Engineer: A tryptophan on the target, a polyketide cyclase from an unclassified Pseudonocardia, touches both helices of our 65-residue minibinder.

The target sequence is MPRSRTISDEIHVEASPEALWRLVADPARYPEWSPENTGATLPAGSTPAVGDAFVGSNRRGPLQWTTRCVVTEVEPGRRFGFSARDWGLRSPSLRIRNAAWRYQLEPDGTATRVRLTWTDERPWPDVVAAVVDRIVTGGHTFAEFQRDNIGRSLAGLRRVAERTG

The starting binder is GLSLHEKRAVPAQKIIEKLEDLEEEVEEEIEEEEDDDDSDHLHEKLAIIKFKRAIYAFFFFPYIF

Here is the predicted structure of the unmutated complex.
């Protein structure tokens, strides 16, 4: 069976697409709602462009790591996406393609439908990925674990966006 | 308490820390080496270390960016 390469979820947010854009297109602000991100190396308030890179720092319980991400999609007020290209503990010194993330914003009256998508970009045959995923997760896939993170990220984004709204 | 995934990933993190330290040592040796023939062994060693790091790194990837 082919592995699921994408997982997404969508929520309704009582904020304009422009207000949400200022949040999702600013990785330095991700700690305000992301369950795991603790910071990013970008000047605050800068406008990202395709090809720009940022280094994210992350924590999950006792685990800490860094990633270097490259912006892959910018459509102001509508879409922002990036791909994790390098990984490490202290610094992202190891070139590894793993995943991409994309925010999509669709106007819904004065509100917005926000979709967050995770894409598996591992250059592995599906059989290899399925075996590794089961070993690592104790019988689940990476996509199953990412569904929870997507849901928590979207709920957090809604709280931040509606609090300032 | 730690989740099941976190309990599995913590030993991997410790192994990766040691591999990152070893990688830095090998990179320093490569920078000091003047002869390409002498450095071939170090480049092979570095490739093995990076391969090992890549294997253990995937214990982190279900949750990351």
């Amino acid at each position: 069976m082919p592995r699921s390469r994408t997982i997404s979820d969508e929520i309704h947010v009582e904020a304009s697409p422009e207000a949400l854009w200022r949040l999702v297109a600013d990785p330095a602000r991700y700690p305000e709602w992301s369950p795991e991100n603790t910071g990013a190396t970008l000047p605050a308030g800068s406008t990202p462009a395709v090809g720009d890179a940022f280094v994210g720092s992350n924590r999950r319980g006792p685990l800490q790591w860094t990633t270097r991400c490259v912006v892959t999609e910018v459509e102001p007020g509508r879409r922002f996406g990036f791909s994790a290209r390098d990984w490490g503990l202290r610094s992202p010194s190891l070139r590894i393609r793993n995943a991409a993330w994309r925010y999509q914003l669709e106007p819904d009256g004065t509100a917005t439908r926000v979709r967050l998508t995770w894409t598996d970009e591992r250059p592995w045959p599906d059989v290899v990925a399925a075996v590794v995923d089961r070993i690592v997760t104790g019988g689940h896939t990476f996509a199953e674990f990412q569904r929870d993170n997507i849901g928590r990220s979207l709920a957090g984004l809604r709280r931040v966006a509606e609090r300032t709204g | 308490g730690l989740s099941l995934h976190e309990k599995r990933a913590v030993p991997a993190q410790k192994i990766i820390e040691k591999l990152e330290d070893l990688e830095e040592e090998v990179e320093e040796e490569i920078e000091e080496e003047e002869d390409d023939d002498d450095s071939d062994h170090l480049h092979e060693k570095l490739a093995i270390i990076k391969f090992k790091r890549a294997i253990y790194a995937f214990f982190f990837f279900p949750y990351i960016f």

What surrounds that tryptophan?

Analyst: That is target W87, which forms a hydrophobic patch with L63, W65 and L89. The binder's C-terminal loop reaches further, to target Y30, F82 and W101. All complexes here are modeled, and the binding outcomes are predictions drawn from them, not measurements. Each variant is compared with the parent, the best design so far.

Engineer: Take R8->H in helix 1. The arginine only grazes target I135, V136 and G138.

Analyst: Predicted affinity is about the same. Histidine finds no lasting partner, and although contacts shift elsewhere, arginine seems to contribute little in this parent.

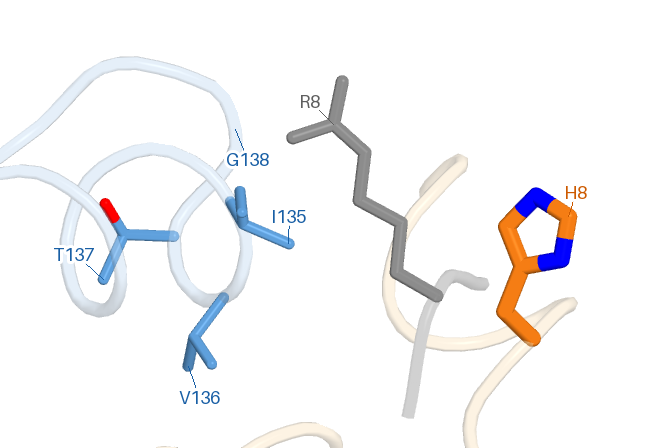
R8->H near target I135, V136 and G138, with the old side chain gray, the new one orange and target residues blue. The close-ups each come from a single predicted structure, whose polar contacts are dashed; a bond that most other predictions lack is treated as absent in the text.

Engineer: In helix 2, R53 hydrogen-bonds to target S93 and rests against L94. What does R53->Q do?

Analyst: It leaves predicted affinity essentially unchanged. Glutamine keeps the L94 contact but loses the hydrogen bond, so that bond looks dispensable.

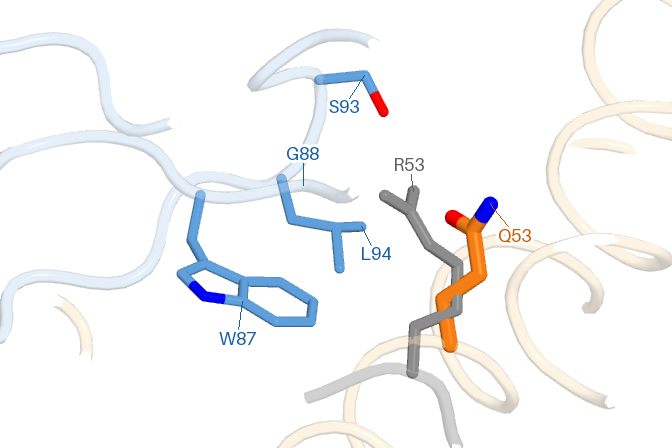
R53->Q with target S93 and L94.

Engineer: And E17->Q, where the helix 1 glutamate lies against target L89?

Analyst: Predicted affinity holds steady. Glutamine also touches L89, suggesting that this contact needs the side chain's shape more than its charge.

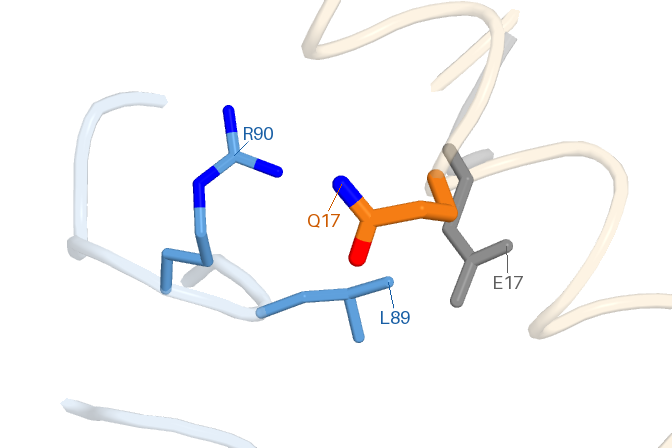
E17->Q beside target L89 and R90.

Engineer: F59->L replaces a helix 2 ring that just brushes target V136.

Analyst: There is no real change in predicted affinity. Leucine brushes V136 too. Binder F60 loses packing while F61 and P62 gain some, and these shifts may offset each other.

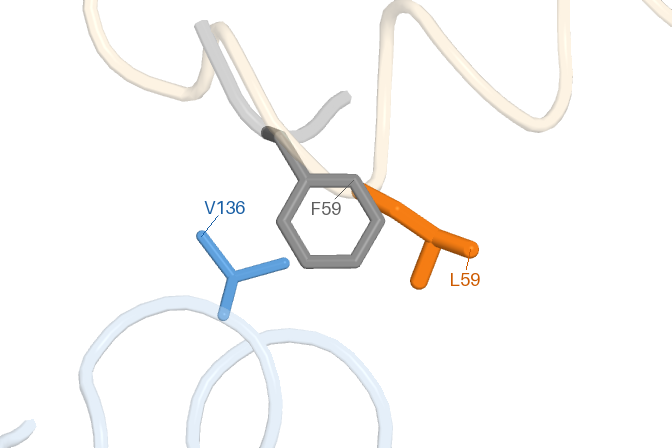
F59->L next to target V136.

Engineer: What about F61->V? This helix 2 phenylalanine sits against target I96, N98 and F142.

Analyst: Predicted affinity stays about level. Valine touches target V136 instead, and its backbone hydrogen-bonds to target R60, which may compensate for the missing ring.

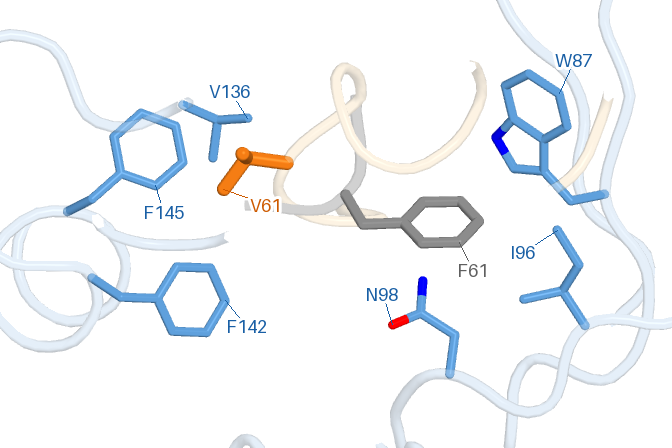
F61->V among target I96, N98, V136 and F142.

Engineer: In helix 1, E6 touches the target's P62. How does E6->M fare?

Analyst: The variant roughly matches the parent in predicted affinity. Methionine lies against target R60 and L63, while binder L2 loses the target's P62, apparently an even trade. The starting design remains the parent.

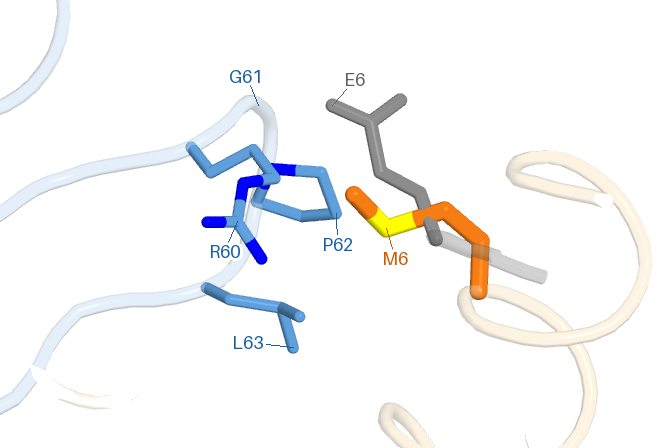
E6->M with target R60, P62 and L63.

Engineer: A54->P changes a helix 2 alanine that scarcely reaches target L94 and I96.

Analyst: Predicted affinity decreases, and the variant has no reliable modeled placement from which to read contacts. Proline lacks the amide hydrogen that a helix needs, so it probably distorts helix 2.

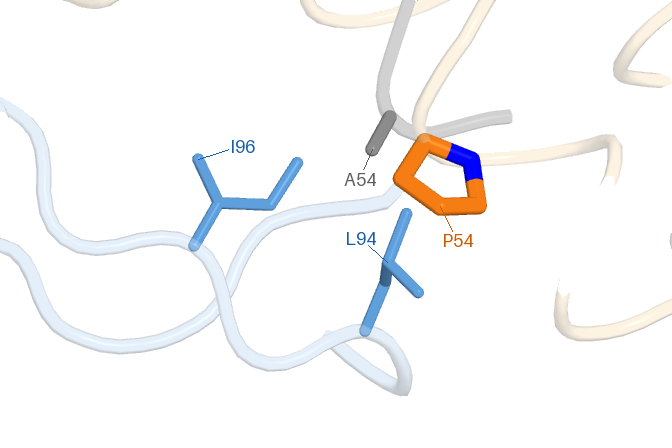
A54->P near target L94 and I96.

Engineer: In the C-terminal loop, I64 makes only glancing contact with target E36, W65, T67, W101 and Q146. What happens with I64->D?

Analyst: Predicted affinity increases greatly, and this variant becomes the parent. Aspartate hydrogen-bonds to target S34, and its backbone bonds to target E36 and W65. Elsewhere, binder E6 gains a salt bridge to target R60, binder H5 meets target F145, and binder P62 meets target T137. A short hydrogen-bond acceptor probably anchors the loop in this polar spot, enough to outweigh lying against the similarly charged E36.

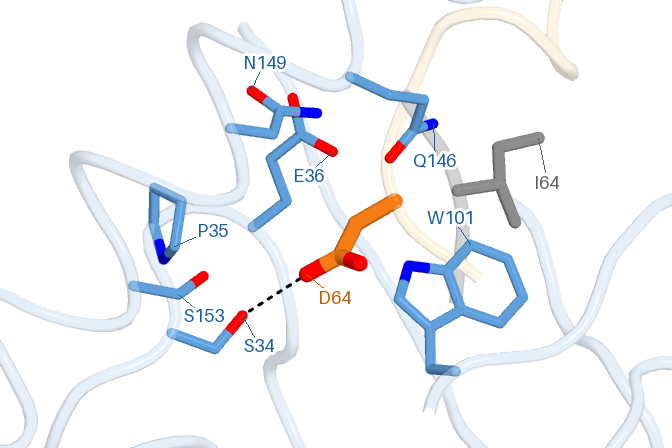
I64->D with target S34, E36, W101 and Q146.

Engineer: The binder's P62 now nestles against target V136, T137, F142 and F145, with a backbone hydrogen bond to Q146. What of P62->G?

Analyst: That swap decreases predicted affinity. Glycine only skims target F142, F145, Q146 and N149. Removing the ring likely costs both packing and loop rigidity.

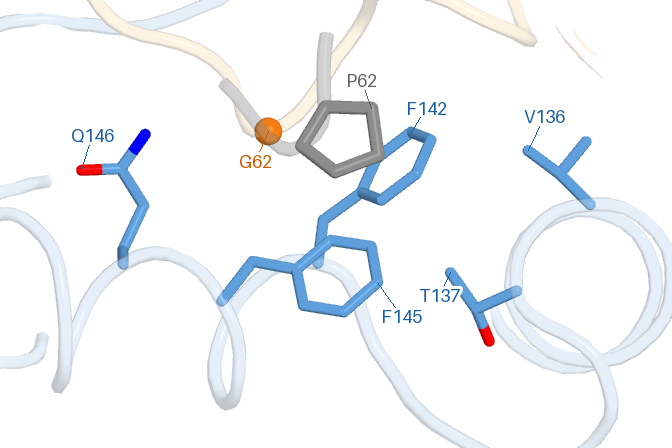
P62->G among target V136, T137, F142 and F145.

Engineer: And P62->L, offering those same target residues a larger side chain?

Analyst: Predicted affinity decreases sharply. Leucine keeps the packing partners but loses the backbone bond to target Q146, and binder H5 leaves target T137 and F145. Taken with glycine, this suggests that proline's backbone geometry matters, and hydrophobic bulk cannot replace it.

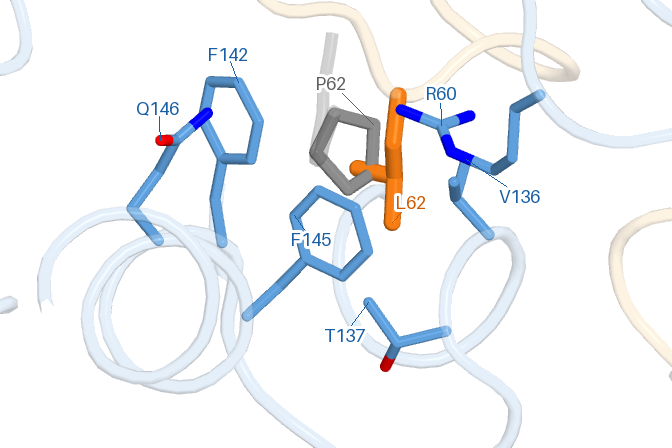
P62->L with target V136, T137, F142, F145 and Q146.

Engineer: F60->W enlarges the helix 2 ring that lies on target L63, W65, W87 and L89.

Analyst: A large decrease in predicted affinity follows. Tryptophan touches the same residues, but binder H5 loses target T137 and F145, and binder E6 stops packing against target R60. The bigger ring may nudge the binder out of register.

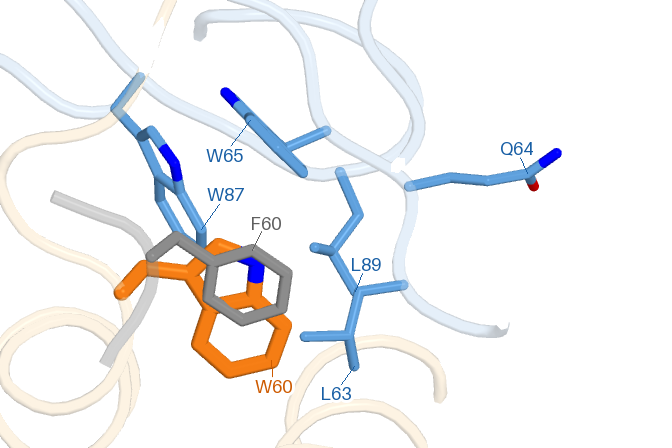
F60->W against target L63, W65, W87 and L89.

Engineer: In this parent, binder R8 hydrogen-bonds to the backbone of target I135. What does R8->F give?

Analyst: Predicted affinity decreases steeply. Phenylalanine cannot make that bond and finds no stable contact, while binder H5 and E6 lose packing. Histidine is tolerated in the earlier parent, which lacks the bond, so arginine may matter only once it engages I135.

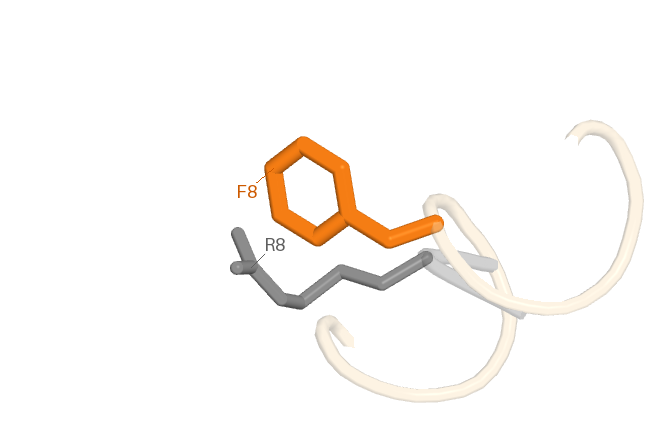
R8->F, with the old binder laid onto the new pose and no target residue close enough to draw.

Engineer: Loop residue Y63 touches target R60, L63, W65 and F145, and its backbone bonds to Q146. How about Y63->F?

Analyst: Without the hydroxyl, predicted affinity decreases. The ring keeps target W65 but otherwise moves to T67, W87 and N98, and the backbone bond disappears. The hydroxyl has no evident bonding partner, but its polarity may keep the ring from settling elsewhere.

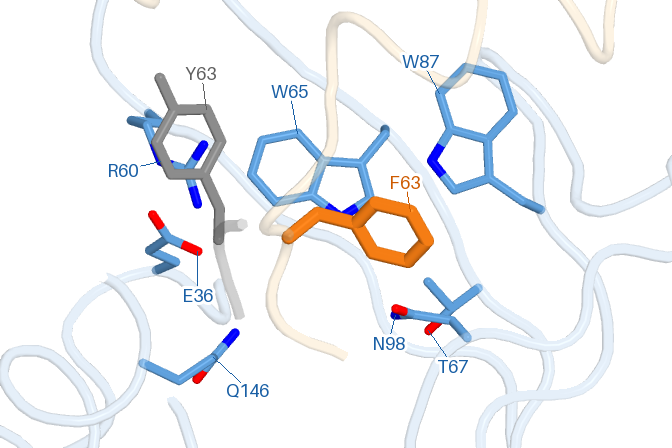
Y63->F with target R60, W65, T67, W87 and N98.

Engineer: F65->L alters the binder's terminal residue, which sits among target Y30, C69, F82 and W101, with backbone bonds to N58 and T67.

Analyst: Here predicted affinity decreases by a wide margin. Leucine touches target Y30, N37 and F82, but loses C69, W101 and the backbone bonds. The salt bridge from binder E6 to target R60 goes too. This aromatic pocket probably needs a broad, flat ring to fill it.

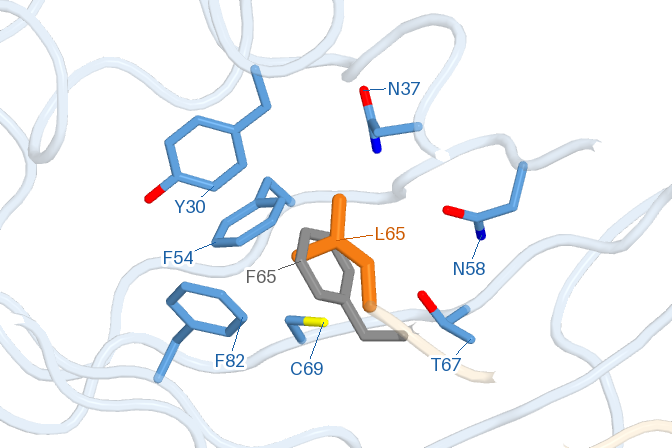
F65->L among target Y30, N37, C69 and F82.

Engineer: Binder F59 now rests on target V136. What comes of F59->Y?

Analyst: Predicted affinity increases, so the swap joins I64->D in a new parent. Tyrosine still rests on V136, and binder F65 gains contact with target F54. Since leucine makes no difference in the earlier parent, the benefit may come from the hydroxyl, though the contacts do not show how.

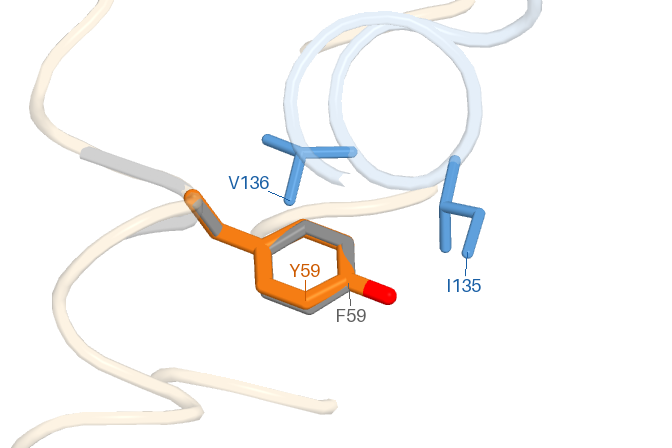
F59->Y beside target I135 and V136.

Engineer: In helix 1, H5 hydrogen-bonds to the backbone of target V136 and touches T137 and F145. And H5->M?

Analyst: Predicted affinity barely moves, and the parent stays. Methionine lies against target V136, T137 and F145, so added packing may make up for the lost bond.

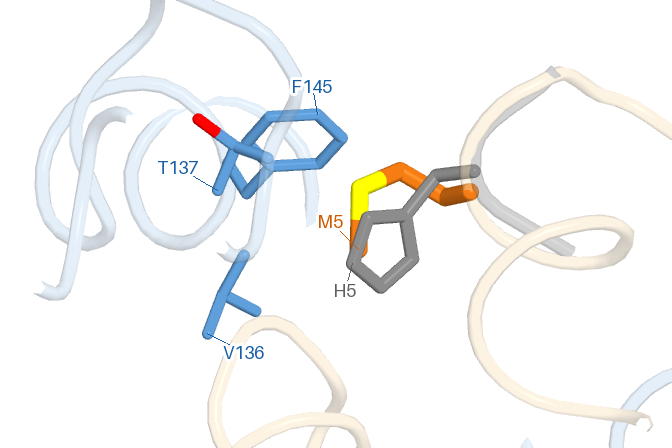
H5->M with target V136, T137 and F145.

Engineer: Which design is best overall?

Analyst: It is I64->D/F59->Y, with a confidently modeled interface and a large increase in predicted affinity over the start.

Its sequence is GLSLHEKRAVPAQKIIEKLEDLEEEVEEEIEEEEDDDDSDHLHEKLAIIKFKRAIYAFYFFPYDF

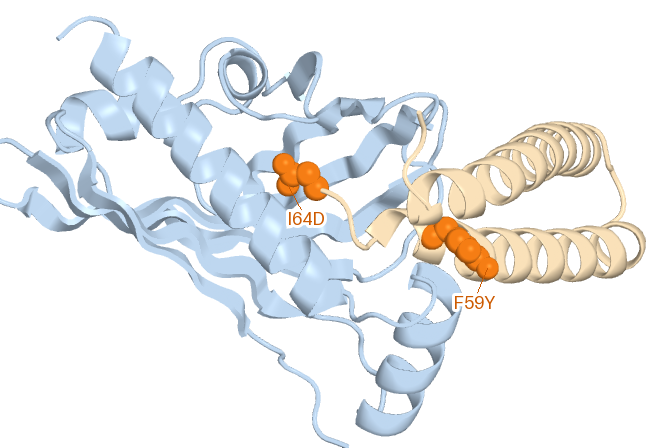
The final complex, with the target pale blue, the binder pale orange and the side chains from I64->D/F59->Y as orange spheres.

Engineer: So what does this target want from a binder?

Analyst: The predictions favor a precisely fitted C-terminal loop. That means proline at binder position 62 against target F142 and F145, tyrosine at 63 beside target R60 and W65, aspartate at 64 bonding to target S34, and phenylalanine at 65 in the target's Y30, F82 and W101 pocket. On the helices, they favor tyrosine at 59, phenylalanine at 60 on the patch around target W87, and arginine at 8 where it can reach the target's backbone.

Binder positions 5, 6, 17, 53 and 61 each tolerate the swap tried, although only position 5 is varied with D64 present. The predictions argue against a proline in helix 2 at 54, a larger ring at 60, phenylalanine at 8 or 63, leucine at 65, and glycine or leucine at 62. Keeping the same hydrophobic neighbors does not ensure the same predicted affinity, because shape and backbone hydrogen bonds appear to matter as well.